# Fitting a helical minibinder to a heme-binding protein

A phenylalanine lies on the surface of the target, a heme-binding protein from the Terrabacteria group, with leucines and methionines to one side and an arginine among polar residues to the other. The starting design, a minibinder of 63 residues, lays two helices and their connecting loop across this site.

Target sequence: MQSGDRSTILLEEAQAVIQAAMEKAREIGQPMNVAVVDNGRDLKAFARMEDAWLGSINIAVDKAFTSASFLMPTQELAEMTQPGQPLYGLETTNEGRVINFAGGIPLMRGEEVAGAVGVSGGTVDQDQEVAEAGAAAF

Starting binder sequence: MTLEEARAEFARLFNEIEEVVEEVDETGGGMTPEQFKRYRRLQRELLRAKKEVKRLEREEEEQ

The two are predicted to dock like this:
């Protein structure tokens, strides 16, 4: 990557996002998988809390991947894929890794994407709450 | 531009980003510099297209 990628998330920033997310997860009593990707969608940092569901490791990564790619929370994609919405009928979940349920949030420097956080391990509402706490540290 | 046209443009850009993502995933080596430039350009266009859709939706609601 060339120096033109200065807007991308730094490791120290990704670690701060993960720490904030894990603190929220502890508060609500739900172990989580937390992933942060950079602005090229490559994994930057990942944490699996003790007792977090192993089946959602890749889901957390895919939520981050989706949000970084399309510059929107994965919760917003659920809205946009409904009948009458711009993405209705798109097969974004077939062979792709696009996630259209809550827990993924882009990490923005103004209008520039620095990366994204993805959280999975509880209900979609819990995942979103933990992801929001992580994103707030950015 | 009509709201319908703005929505179609947004969906088109979404699909273009998905195509770039699939190309990158198929090769397994991350984005080349050329792929990254295209990807970032498409992302900026997608944001502008989303803003335009929302602006037009608001205008129709005000009429």

Nothing here is measured: the structures and all effects on binding come from a structure prediction model and are, presumably, sensible estimates. Each variant is made from the best design so far, called the template, and compared with it.

## The hydrophobic patch and its borders

What happens when the binder takes F14W in helix 1 and M31F in the loop?

The variant ranks lower than the template. Binder F14 lies against target F70, L77, L87, L90 and T92, and binder M31 against target R41, but the variant cannot be placed reliably on the target. Tryptophan may be too large for the hydrophobic patch, although either replacement could be responsible.

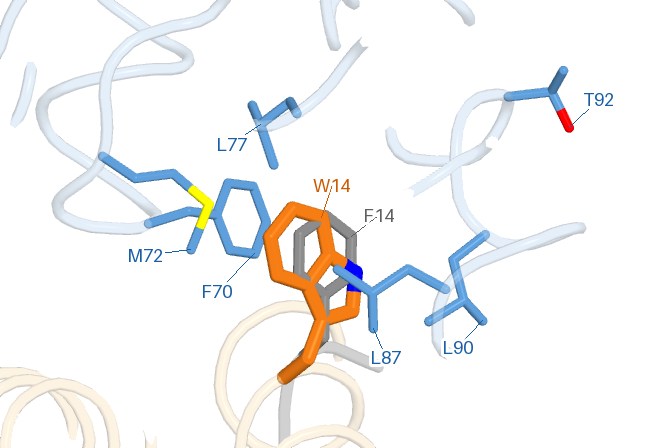
Binder F14W near target F70, L77, L87 and L90, with the old side chain in gray, the new one in orange and target residues in blue. The close-ups each come from a single predicted structure, whose polar contacts are dashed; only those that persist from model to model count as bonds in the text.

How does the design fare with Q43L and L47I, both in helix 2?

It is a poorer predicted binder. Binder Q43 hydrogen-bonds to the backbone of target A68 and S69 and rests on L71, while binder L47 only grazes target L71 and E111. The variant's binding mode is uncertain. Leucine cannot make glutamine's side-chain hydrogen bonds, so Q43L is the likelier cause, though it is not tested alone.

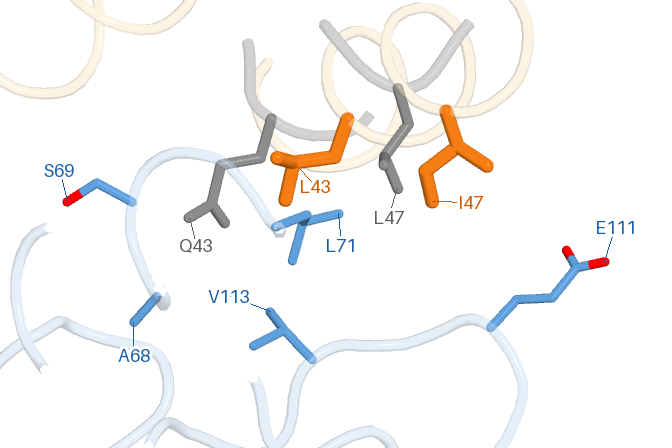
Binder Q43L and L47I beside target A68, S69, L71 and E111.

What does F36R, in the binder's second helix, do by itself?

It is predicted to destabilize the complex. The phenylalanine lies against target D5 and G40, and with arginine no dependable pose emerges. A nearby aspartate might seem to invite a positive charge, but a flat ring probably suits the surface at the glycine better than a flexible, strongly hydrated side chain does.

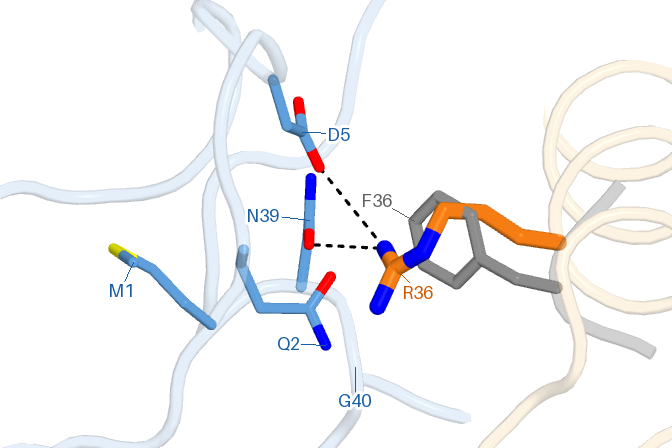
Binder F36R with target D5, N39 and G40.

Which way does I17F, in helix 1, move the design?

It ranks lower. Binder I17 touches target F70, whereas the variant has no trustworthy placement. Two aromatic rings can pack well together, but only with enough room and a suitable angle, which this position may not offer.

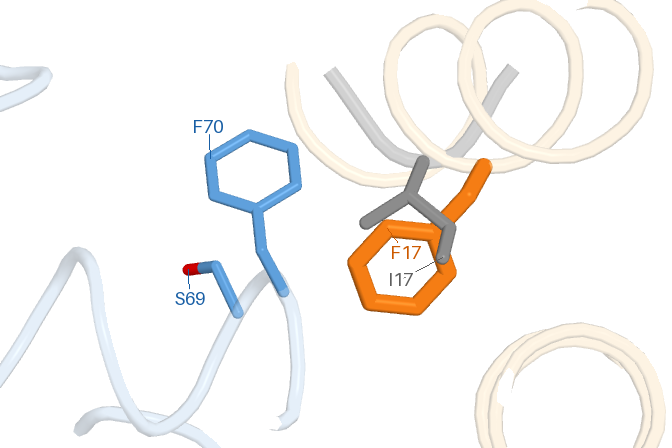
Binder I17F next to target S69 and F70.

What follows from E18M in helix 1 together with T32N in the loop?

The result is a better predicted binder, and both replacements enter the template. Binder E18 lies against target F70 and T92, while M18 lies against F70 and V98. Binder V21 loses its contact with target F65, and position 32 has no consistent partner before or after. The gain plausibly comes from exchanging a charge beside hydrophobic residues for a pliable nonpolar chain, though an effect of T32N on the loop cannot be excluded.

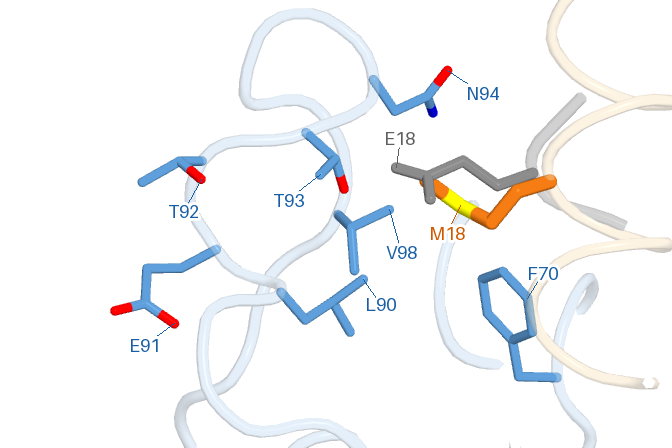
Binder E18M among target F70, L90, T92 and V98.

## The aromatic contacts and the charged rim

How does the template respond to F36I and K54E in helix 2?

The pair is predicted to destabilize the complex greatly. In this template, binder F36 touches target G4, D5 and N39, and binder K54 forms a salt bridge with target E76. The variant's position on the target is unresolved. Reversing the charge would set one acid near another, and isoleucine lacks the ring's flat face, so both replacements may contribute.

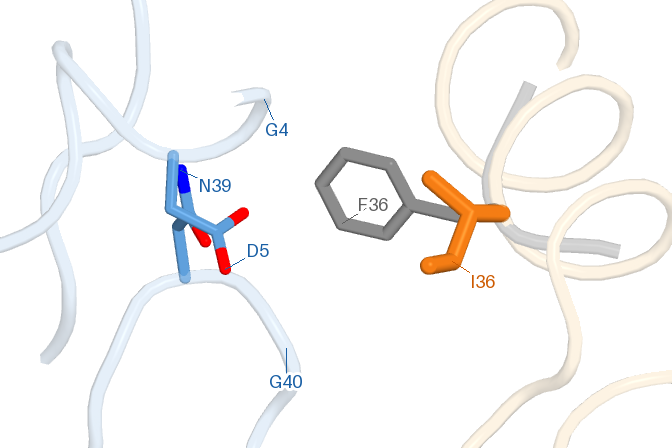
Binder F36I with target G4, D5, N39 and G40.

What about F10Y in helix 1 combined with F36K in helix 2?

This variant ranks far lower. Binder F10 sits among target M72, M80 and L87, and binder F36 against target G4, D5 and N39, but the new side chains have no reliable arrangement to inspect. A tyrosine hydroxyl could be costly to bury in such nonpolar surroundings. Lysine also repeats the positive charge of F36R, so the loss cannot be assigned to F10Y alone.

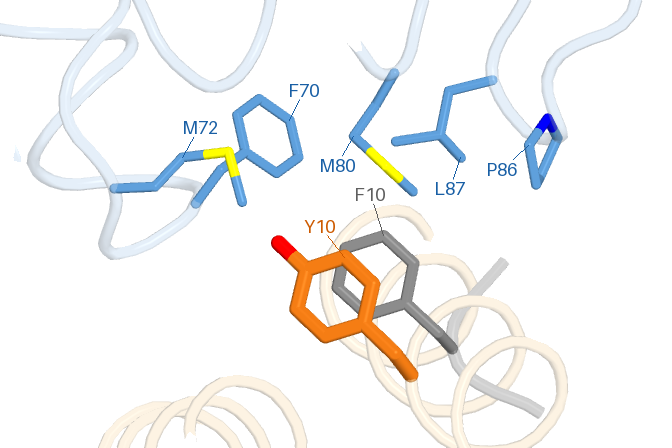
Binder F10Y near target M72, M80, P86 and L87.

What is the effect of Y39F, which removes a hydroxyl from helix 2?

It is predicted to stabilize the complex and is carried forward. Binder Y39 rests on target R41 and S69 and hydrogen-bonds to the backbone of A68. F39 keeps the packing without that bond, and binder F36 gains contact with target G40. A polar group must shed water to enter an interface, and this hydrogen bond may not repay that cost.

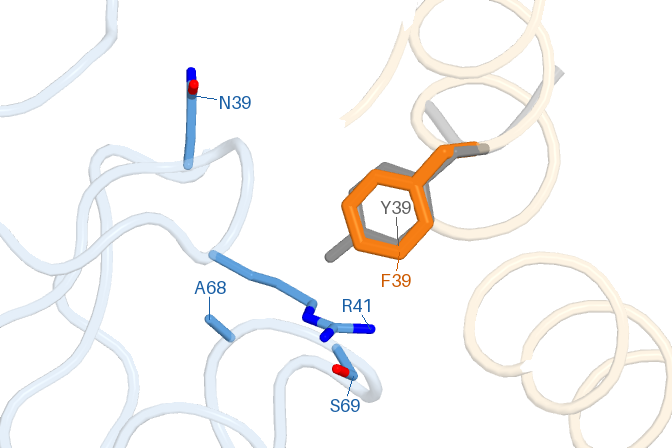
Binder Y39F beside target R41, A68 and S69.

Where do R7E and D25L, both in helix 1, leave the design?

They make it a much poorer predicted binder. Binder R7 leans on target P86, and binder D25 forms salt bridges with target R41 and R97. No convincing pose is found for the variant. Leucine cannot pair with those arginines, which is a reasonable explanation, although the charge reversal at position 7 may add to the loss.

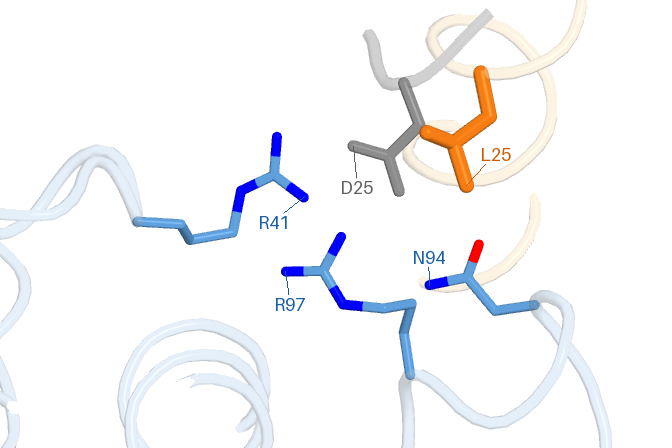
Binder D25L with target R41, N94 and R97.

Suppose the binder takes R7Y in helix 1 and F39L in helix 2. How does it compare?

It ranks lower than the template. Binder Y7 keeps the arginine's contact with target P86 and adds L87, but binder L39 loses target R41 and only brushes S69. Other contacts shift too: binder N15 gains a hydrogen bond to target T93, while the salt bridge from binder R40 to target E112 disappears. Leucine may be too small to stand in for the ring, but its effect is not separated from that of R7Y.

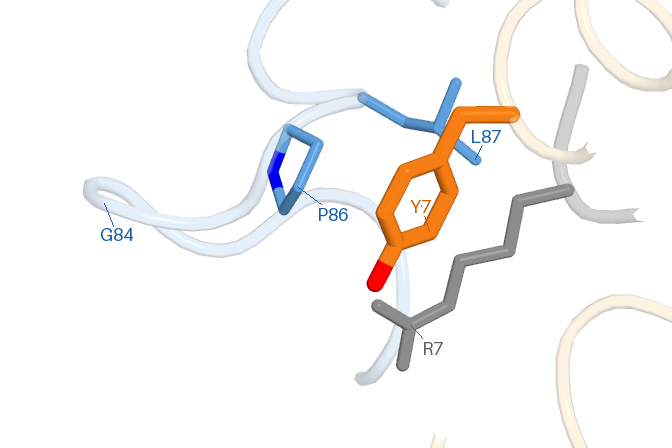
Binder R7Y near target G84, P86 and L87.

## The faces of helix 1

What do E23A and E26A do to the design?

The ranking is essentially unchanged, and the template stays as it is. Neither binder position makes lasting contact with the target, as glutamate or as alanine. These side chains presumably face solvent, where removing their charges matters little to the interface.

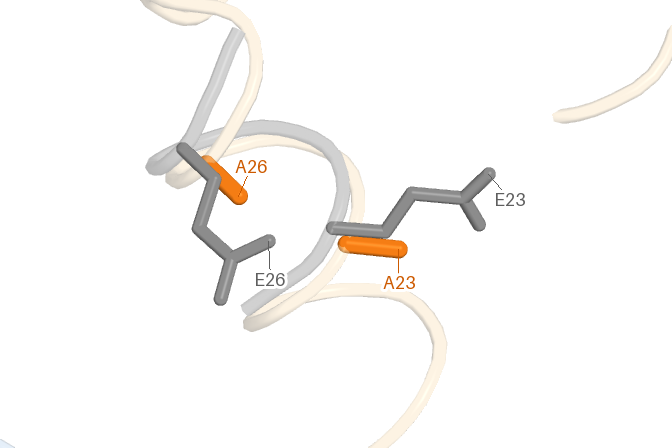
Binder E23A and E26A, with no target residue close enough to be drawn.

And what if helix 1 receives R7V and F14V?

A large destabilization of the complex is predicted. Binder V7 still touches target P86. Binder V14 keeps target F70 and L87 but exchanges L77 for L90. Elsewhere, binder F10 loses target P86, and binder K50 stops packing against target E76 and M80. Valine probably touches the patch without filling it as phenylalanine does, though R7V may share the blame.

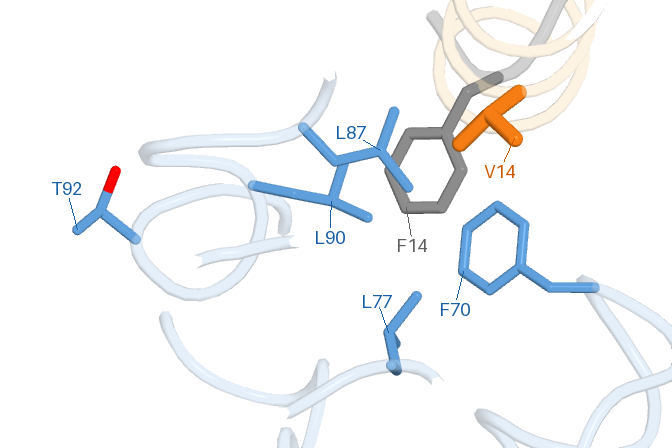
Binder F14V among target F70, L77, L87 and L90.

How do V21N in helix 1 and G30S in the loop affect the design?

It ranks higher and becomes the template. Binder V21 simply rests against target R41, whereas N21 hydrogen-bonds to R41 and S69 and touches F65. Binder I17 also gains contact with target S69, and binder M31 with target R41, although binder F36 loses target G40. Position 30 goes from grazing target D42 to having no regular partner. The amide's fit to its polar neighbors seems the likelier source of the gain, but it is not isolated.

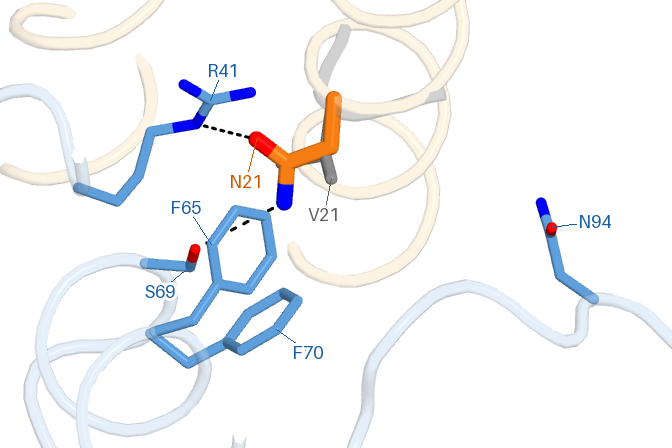
Binder V21N with target R41, F65 and S69.

## The loop and the flanking helical contacts

What comes of M31I in the loop and L46V in helix 2?

The variant is a far poorer predicted binder. Binder M31 lies against target R41, while I31 instead makes a backbone hydrogen bond to target Q2. Binder L46 sits against target F70, which V46 scarcely reaches, and binder Q43 loses its hydrogen bond to the backbone of target S69. Both new side chains have less reach and branch close to the backbone, so either may loosen the packing.

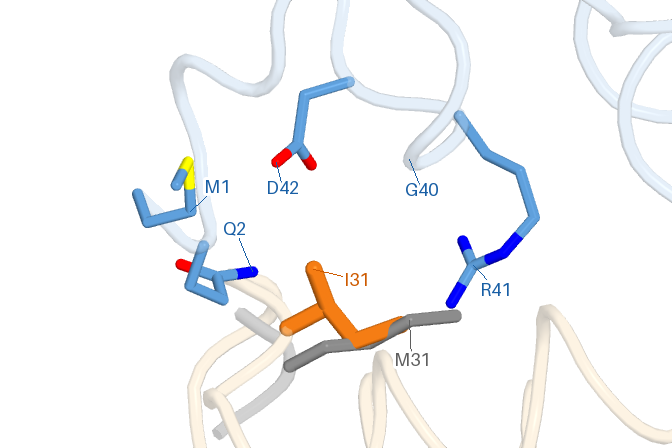
Binder M31I near target Q2, G40, R41 and D42.

How does a variant with I17T in helix 1 and F39W in helix 2 rank?

It ranks far lower. Binder T17 keeps target F70 but loses S69. Binder W39 retains the ring's contacts with target R41 and S69 and adds a hydrogen bond to the backbone of target N39, while binder M18 and N21 gain hydrogen bonds to target N94. These contacts do not explain so large a drop. A polar threonine against F70, or strain from the larger ring, might be the cause.

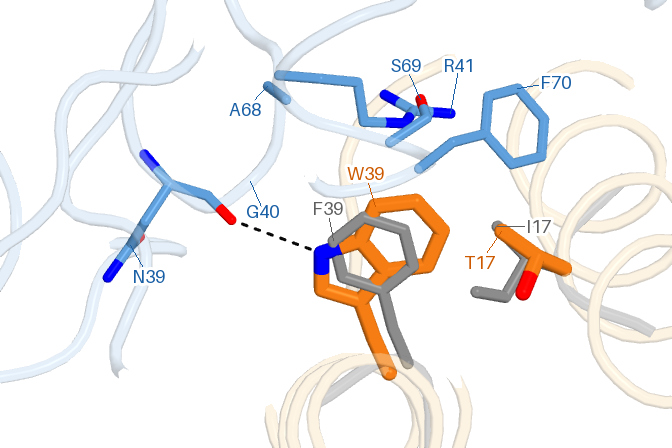
Binder F39W and I17T with target N39, R41, S69 and F70.

What is predicted for E22D in helix 1 with R44N in helix 2?

Together they are predicted to stabilize the complex, and both are kept. Binder E22 only skims target N94, whereas the shorter D22 hydrogen-bonds to it. Binder V24 now meets target R41, and binder S30 hydrogen-bonds to target D42. Position 44 has no persistent target contact in either form. Aspartate may hold its carboxylate at a more suitable distance, although R44N could help indirectly.

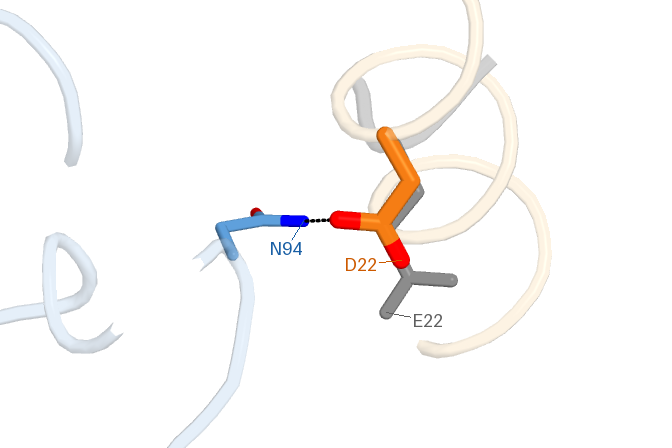
Binder E22D beside target N94.

What happens with two conservative replacements, L13I in helix 1 and K50R in helix 2?

The design becomes a poorer predicted binder. Binder K50 lies along target E76 and M80 and forms a salt bridge with E76. R50 keeps its interactions with E76 but loses M80, and the hydrogen bond from binder S30 to target D42 also goes. Lysine's slimmer chain may fit better here. Position 13 does not steadily engage the target in either design, but isoleucine could still alter the helix.

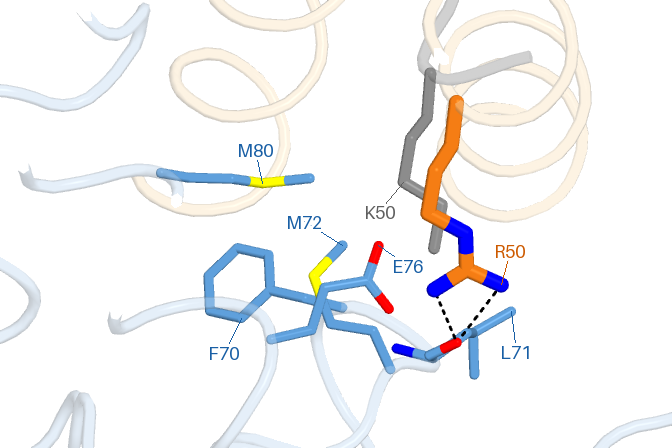
Binder K50R near target M72, E76 and M80.

## The interface as a whole

The best design carries E18M, V21N, E22D, G30S, T32N, Y39F and R44N. It ranks far higher than the starting design, and its interface is predicted with confidence.

Final binder sequence: MTLEEARAEFARLFNEIMEVNDEVDETGGSMNPEQFKRFRRLQNELLRAKKEVKRLEREEEEQ

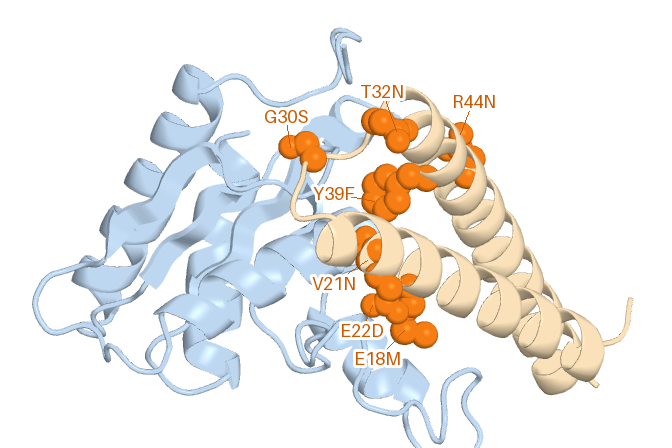
The final complex, with the target in pale blue, the binder in pale orange and the side chains that differ from the start as orange spheres.

The predictions favor a binder that covers target F70 and the neighboring patch of M72, L77, M80, L87 and L90 with closely sized nonpolar side chains. Here those are phenylalanines at binder positions 10 and 14, isoleucine at 17, methionine at 18 and leucine at 46. Toward target N39, R41 and S69, they favor phenylalanines at binder positions 36 and 39 and a flexible methionine at 31.

The target's polar groups are best matched by asparagine at binder position 21 for R41 and S69, aspartate at 22 for N94, aspartate at 25 for R41 and R97, and glutamine at 43 for the backbone of A68 and S69. Lysines at binder positions 50 and 54 complement target E76.

The clearest things to avoid, each supported by a single replacement, are phenylalanine at binder position 17, arginine at 36 and the tyrosine hydroxyl at 39. Paired replacements argue more tentatively against resizing binder F14 or F39, shortening L46, or removing the partners of the target's charged residues. Overall, the predictions favor side chains whose size and polarity match their surroundings over those that merely add contacts.